# Antibody variants against a Pseudonocardiaceae carrier domain-containing protein

The target is a carrier domain-containing protein from Pseudonocardiaceae, possibly just one domain of it.

Target sequence: MPTPAFDSILLRHLRFAPDGQPLEPDASLRELGLDSMRSVELLFDLEDHYQVTLDEEALNAATFATPRSLYDAVLRAGGSESGALAS

Starting antibody Fv, numbered sequentially along each chain: VH: EVQLLESGGGLVQPGGSLRLSCGASGFNFRYAEISWVRQAPQKGLEWVSGISGLLGITNYADSVKGRFTISRDNSRNTVYLQMNSLRAEDTAIYYCAKEMFDEQTRRYLAGLGPWGQGTLVTVSS VL: DIVMTQSPDSLAVSLGERATINCKSSQSLFDSDYGKNALAWYQQKPGQPPKVLISWASLRLSGVPDRFSGSGSGTDFTLTINSLQAEDVAVYFCQQTVSFPWTFGQGTRLEIK

Predicted complex (target, then binder):
Amino acid sequence: MPTPAFDSILLRHLRFAPDGQPLEPDASLRELGLDSMRSVELLFDLEDHYQVTLDEEALNAATFATPRSLYDAVLRAGGSESGALAS
Amino acid sequence: EVQLLESGGGLVQPGGSLRLSCGASGFNFRYAEISWVRQAPQKGLEWVSGISGLLGITNYADSVKGRFTISRDNSRNTVYLQMNSLRAEDTAIYYCAKEMFDEQTRRYLAGLGPWGQGTLVTVSS
Amino acid sequence: DIVMTQSPDSLAVSLGERATINCKSSQSLFDSDYGKNALAWYQQKPGQPPKVLISWASLRLSGVPDRFSGSGSGTDFTLTINSLQAEDVAVYFCQQTVSFPWTFGQGTRLEIK
């Protein structure tokens, strides 16, 4: 389940996210305004925050489809909220 | 240093096909956004197609949609433009160009650079 | 598609004088995610590919002489070349990158008077 800390990073890269509403874990990131360039910048922000590197198998459209799928990929790469950098 | 090198241009009859290649070096190709831009003699610049690195998203100008296909091969650091059903108005120098990325901030910049030297495509009977 | 219109189509300017090239877009180029106008300026000399000079409407790139500057916002943009040099003879293009398809202005040919 994505956390508020994860969502705050993600929201910086979503052009069309509604103000003041929580992100639905299964909402389409593409429909919320995530494009290819913002995806690359988002990836670097997540990797810096959680101190992980997503491998080649994780770098695909399915991973970047929803908040849940992206958060799960961060966890599979070894990220955790207790190990994350305060941003 | 960042380098882009186009190849595959030539003379082709209307209705024919060509495949252009853009070989890349000097940057992390996996994440790079690469575009094809063409310039007809004594005319302006027309963006033709682009492909993202991370998600593999492709985009096309309406003038080429359905006839041209952009693809990439990360193992060869190469982007391709397959051009089918070629027409006289497709005659141009075809450049590949990289979207600018600031390595210090890790953010994209508006615009394209560097550009390759271009490859000439001539569609004539 | 966003239409990019440059003016003038050509101009001649004396060495050491100021050249001004305008670019208008049919829609705003402001990108709210970056907080900047997604406009670039290019120089193209005969037989060469375009070379980018300015990003984000006003950001002069490394290696570009100080005499080049960009300004404007929304739909109206300007490239200014102060104290024109002989090597500045070229065609200049503006380009938007706010939405696909990316589009260029028709170009402005700059010559020495």

All structures and binding effects here are computed, and only experiments could confirm them.

## 1. Heavy-chain positions 54 and 55

With L to Q at heavy-chain position 54 and L to W at position 55, predicted binding suffers. In CDR-H2, L54 lies against target S39, V40, L43, L59 and F64, whereas Q54 only grazes L59. W55 keeps the leucine's contacts with target S39 and F64 and adds L59, N60 and A61.

A polar amide probably suits this largely hydrophobic patch poorly, although the two mutations cannot be judged separately. The starting design remains the incumbent, the best so far, on which each new design is built.

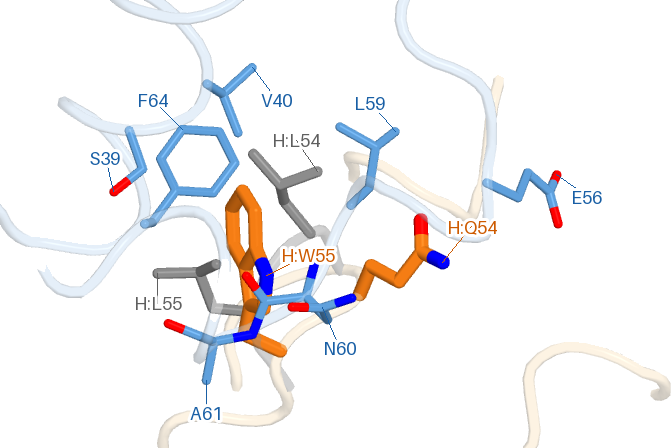
Heavy-chain L to Q at position 54 and L to W at position 55 near target S39, L59 and F64, with old side chains gray, new ones orange and target residues blue. Only one of the repeated predictions is pictured each time, with dashes for its possible hydrogen bonds; the text counts only contacts that most of the models share.

## 2. Heavy-chain positions 30 and 106

Relative to the incumbent, R to L at heavy-chain position 30 with R to W at position 106 is predicted to bind worse. R30, in CDR-H1, forms a salt bridge with target E56 and a hydrogen bond to the L59 backbone, while L30 merely rests against both residues. In CDR-H3, W106 still contacts target F44 but lacks the arginine's salt bridge to D48. Heavy-chain L54 also loses target S39 and F64.

The missing polar bonds are a plausible cause, but neither mutation is isolated. Both are dropped.

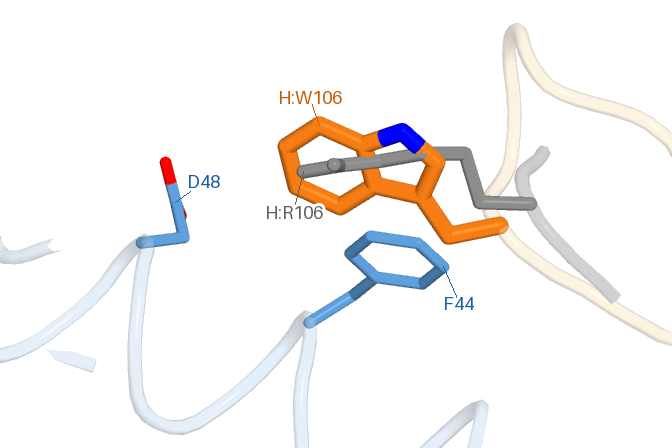
R to W at heavy-chain position 106, beside target F44 and D48.

## 3. Light-chain position 33

D to L at light-chain position 33 is a large gain for predicted binding. In CDR-L1, D33 forms salt bridges with target R15 and R38. Leucine gives these up and packs against H13 and R15, while heavy-chain F101 picks up target V40.

Exposed salt bridges often contribute little because charged groups must shed water to pair, so nonpolar packing may be worth more here. This design becomes the incumbent.

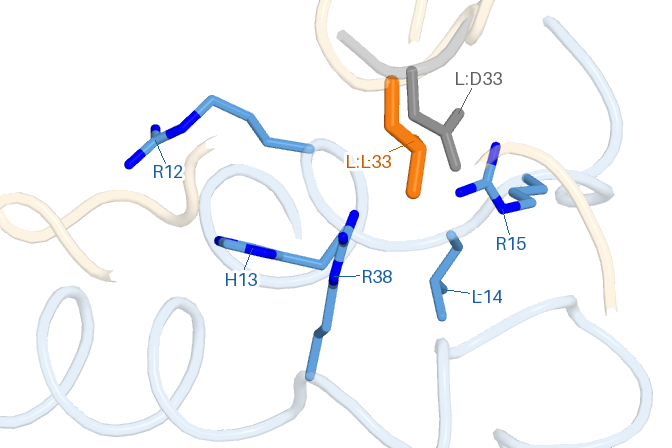
D to L at light-chain position 33, with target H13, R15 and R38.

## 4. Light-chain position 33

The variant with L to N at light-chain position 33 is expected to lose affinity for the target. Asparagine keeps contact with target R15 but not H13, and heavy-chain F101 loses target V40. Since asparagine is uncharged, leucine's advantage seems to involve its hydrophobic surface, beyond simply removing a charge. L33 stays.

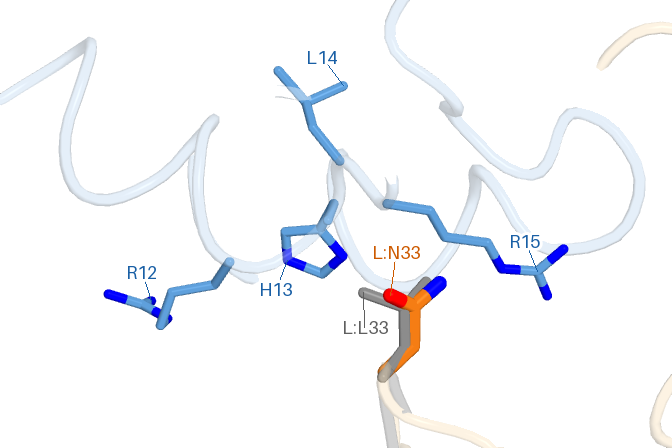
L to N at light-chain position 33, near target H13, L14 and R15.

## 5. Heavy-chain position 106

If you change R to K at heavy-chain position 106, modelled binding stays put. Lysine still lies against target F44 but makes no salt bridge to D48, which suggests that this bridge is dispensable. Elsewhere, heavy-chain E99 gains target M37, while heavy-chain F101 loses target V40 and light-chain L33 loses target H13. The incumbent keeps R106.

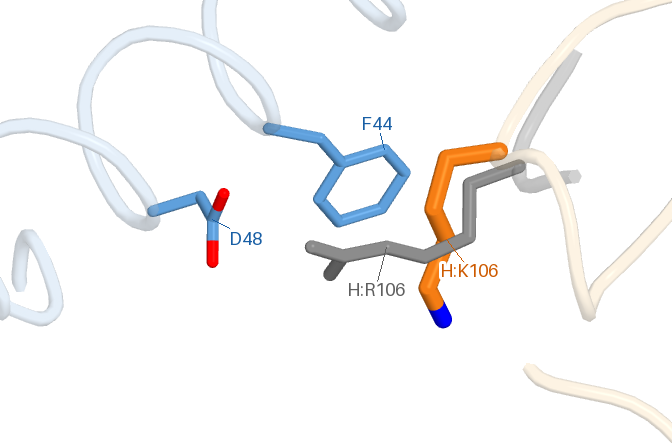
R to K at heavy-chain position 106, with target F44 and D48.

## 6. Light-chain position 97

As for T to Q at light-chain position 97, predicted binding is unaffected. T97, in CDR-L3, only brushes target R38, and glutamine finds no lasting contact. The position appears too peripheral for this swap to matter, and T97 is retained.

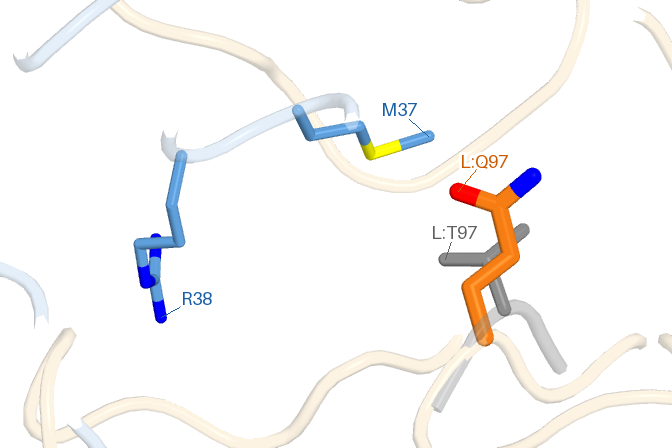
T to Q at light-chain position 97, with target M37 and R38.

## 7. Heavy-chain position 55

Compared with the incumbent, L to N at heavy-chain position 55 is expected to bind worse. Here L55 packs against target N60 and F64. Asparagine loses F64 and makes only glancing contact with S36, S39, N60 and A61. New contacts from heavy-chain R30 to target L59 and heavy-chain E99 to target R38 apparently do not compensate.

The target's F64 ring probably needs a nonpolar partner. L55 stays.

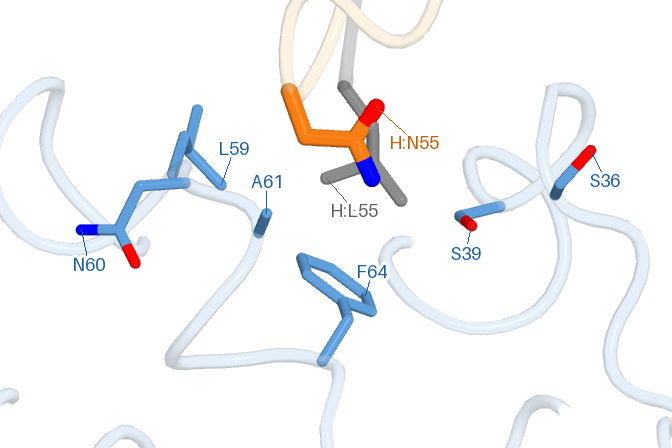
L to N at heavy-chain position 55, near target S39, N60 and F64.

## 8. Heavy-chain position 101

F to I at heavy-chain position 101 is predicted to be binding-neutral. This CDR-H3 phenylalanine rests on target V40 and F44, whereas isoleucine scarcely reaches V40. Heavy-chain Y108 also loses packing against target V40 and E41, and heavy-chain L55 against target N60. The contacts do not explain why these losses are tolerated. F101 is retained.

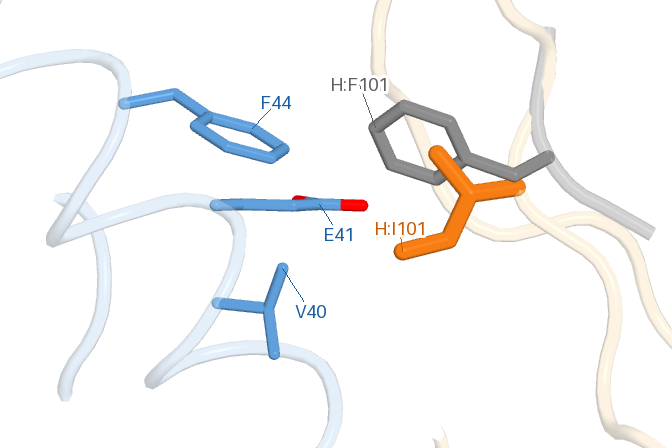
F to I at heavy-chain position 101, beside target V40, E41 and F44.

## 9. Heavy-chain positions 31 and 57

The variant with Y to L at heavy-chain position 31 and I to T at position 57 is predicted to gain affinity. In CDR-H1, Y31 contacts target V40, L43 and F44, and the smaller leucine keeps L43 and F44. In CDR-H2, I57 touches target S36 and M37, while threonine has no persistent partner. Neighbouring contacts shift too: heavy-chain R30 gains target L59 and heavy-chain L55 trades target N60 for S36.

Leucine may fit this hydrophobic helix face more comfortably, but the contacts give no clear reason, and neither mutation can take the credit alone. Both enter the new incumbent.

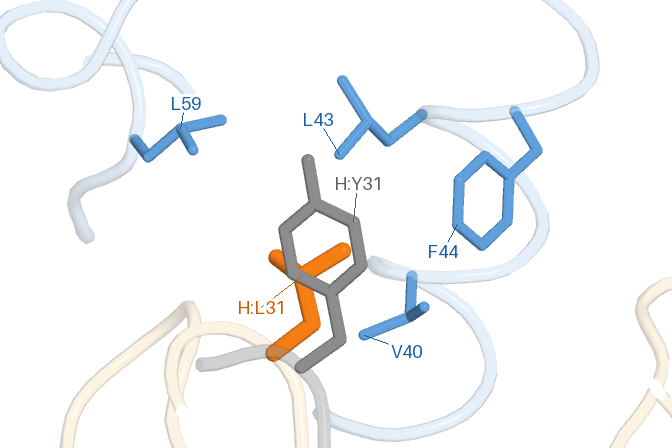
Y to L at heavy-chain position 31, with target V40, L43, F44 and L59.

## 10. Heavy-chain position 106

If you change R to K at heavy-chain position 106 in this incumbent, computed binding holds about level. As in design 5, contact with target F44 survives and the D48 salt bridge disappears. Heavy-chain F101 gains target V40, and light-chain W102 gains target M37. The bridge thus looks optional in both backgrounds, though R106 stays.

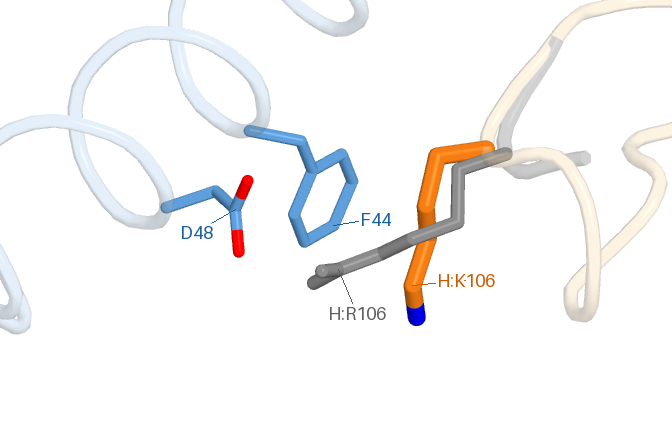
R to K at heavy-chain position 106, next to target F44 and D48.

## 11. Light-chain position 33

With L to D at light-chain position 33, predicted binding suffers. Leucine now lies against target L14, R15 and R38. Aspartate restores the salt bridges to R15 and R38 but packs only against R38, and light-chain D31 loses its own bridge to target R15.

Together with designs 3 and 4, this suggests that hydrophobic contact outweighs charge pairing at this position. The incumbent keeps L33.

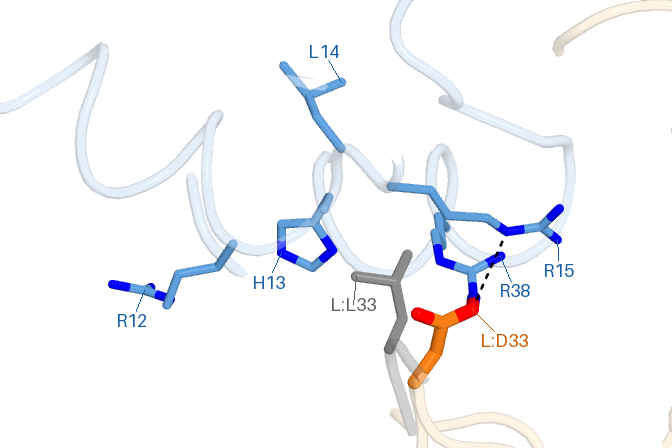
L to D at light-chain position 33, near target L14, R15 and R38.

## 12. Heavy-chain position 31

Relative to the incumbent, L to S at heavy-chain position 31 is modelled as binding worse. Serine loses target L43 and F44 and only skims V40. Although some packing appears elsewhere, hydrogen bonds vanish from heavy-chain R30 to the target L59 backbone and from heavy-chain E33 to target S36. Serine is probably too small and polar to cover this helix face, and L31 is kept.

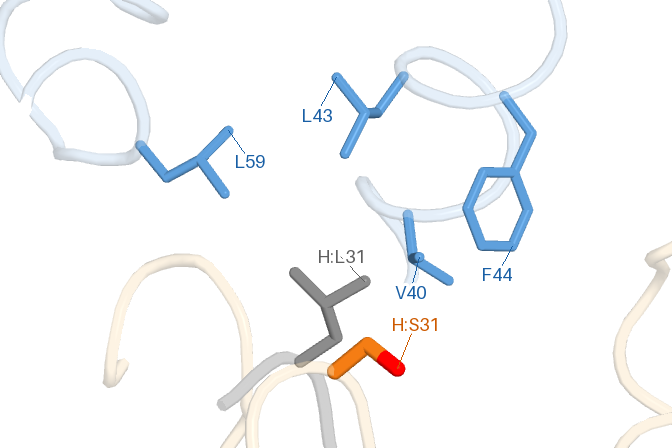
L to S at heavy-chain position 31, beside target V40, L43 and F44.

## 13. Heavy-chain position 108

Y to N at heavy-chain position 108 is neutral for predicted binding. Y108, in CDR-H3, packs against target M37, V40 and E41, and its backbone donates a hydrogen bond to E41. Asparagine keeps all of this except V40 and adds hydrogen bonds to E41 and the M37 backbone. These may offset the missing ring. Y108 stays.

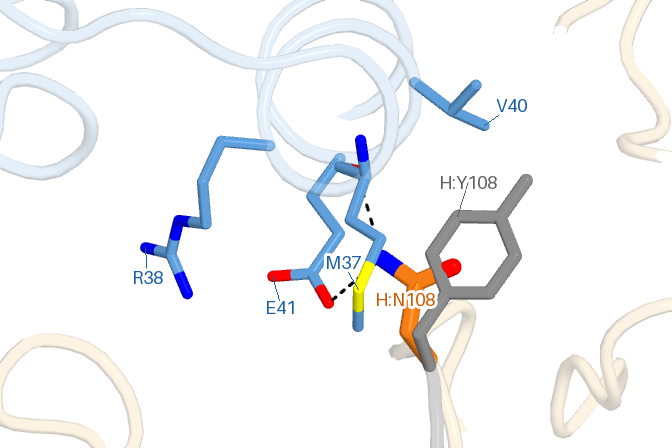
Y to N at heavy-chain position 108, with target M37, V40 and E41.

## 14. Heavy-chain position 99

The variant with E to A at heavy-chain position 99 is expected to gain affinity. E99, in CDR-H3, presses against target M37, which alanine hardly reaches. Light-chain W102 now packs against that methionine, and light-chain L33 regains target H13.

Removing a carboxylate from beside a nonpolar side chain may lower the cost of burial and let the tryptophan close in. This design becomes the incumbent.

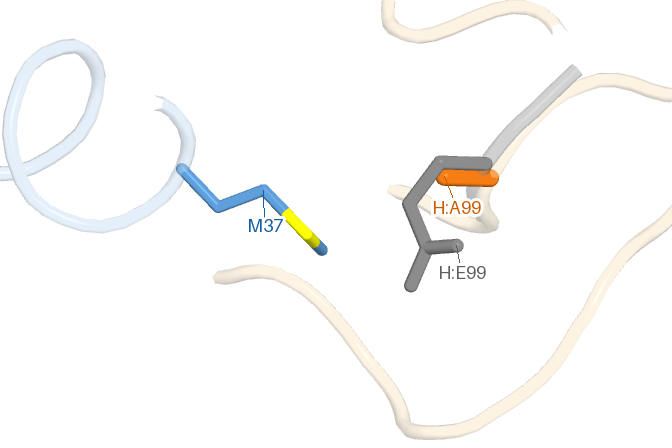
E to A at heavy-chain position 99, beside target M37.

## 15. Heavy-chain positions 55 and 108

If you change L to F at heavy-chain position 55 and Y to F at position 108, predicted binding stays put. F55 keeps target S36, S39 and F64 and adds N60 and A61, while heavy-chain L31 loses target L43. F108 reproduces the tyrosine's contacts, so these seem not to need the hydroxyl. The pair brings no clear benefit, and neither mutation is carried forward.

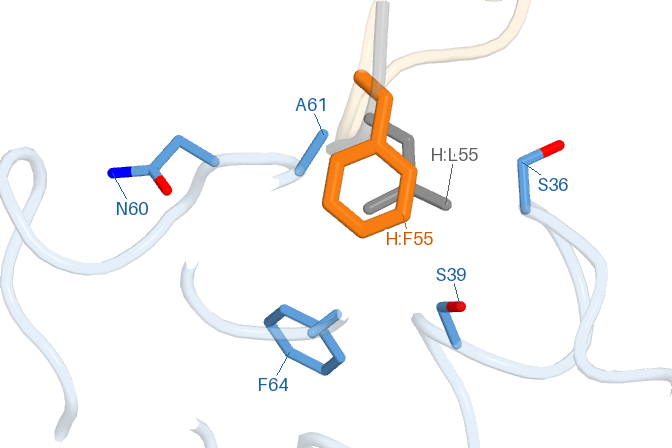
L to F at heavy-chain position 55, among target S36, S39, N60, A61 and F64.

## What the predictions favor

Design 14 is the best overall, with a confidently modelled interface and far better predicted binding than the start. It carries D to L at light-chain position 33 and, in the heavy chain, Y to L at position 31, I to T at position 57 and E to A at position 99.

Final sequence: VH: EVQLLESGGGLVQPGGSLRLSCGASGFNFRLAEISWVRQAPQKGLEWVSGISGLLGTTNYADSVKGRFTISRDNSRNTVYLQMNSLRAEDTAIYYCAKAMFDEQTRRYLAGLGPWGQGTLVTVSS VL: DIVMTQSPDSLAVSLGERATINCKSSQSLFDSLYGKNALAWYQQKPGQPPKVLISWASLRLSGVPDRFSGSGSGTDFTLTINSLQAEDVAVYFCQQTVSFPWTFGQGTRLEIK

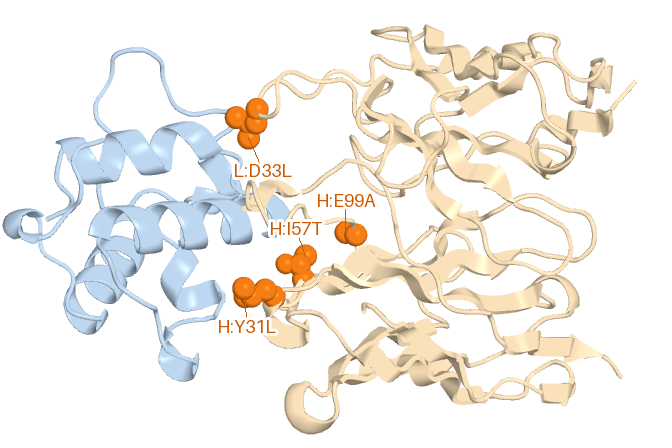
The final complex, with the target pale blue, the binder pale orange and side chains that differ from the start shown as orange spheres.

The predictions favor nonpolar side chains over the target patch formed by V40, L43, F44, L59 and F64. Leucines at heavy-chain positions 31, 54 and 55 serve well, though the evidence for 54 comes from a paired mutation. They also favor leucine at light-chain position 33, against target H13, L14, R15 and R38, and alanine over glutamate at heavy-chain position 99, where light-chain W102 meets target M37.

Around this core, heavy-chain R30 pairs with target E56, heavy-chain R107 with target E41 and D45, and light-chain D31 with target R15. Light-chain Y34 and the heavy-chain Y108 backbone hydrogen-bond to target E41. The individual worth of these bonds is untested. Heavy-chain positions 101, 106 and 108 allow some latitude, accepting isoleucine, lysine and asparagine respectively.

The predictions argue against polar replacements for the interface leucines and against exchanging heavy-chain R30 and R106 together for hydrophobic residues. They also disfavor aspartate at light-chain position 33, however inviting the nearby target arginines look.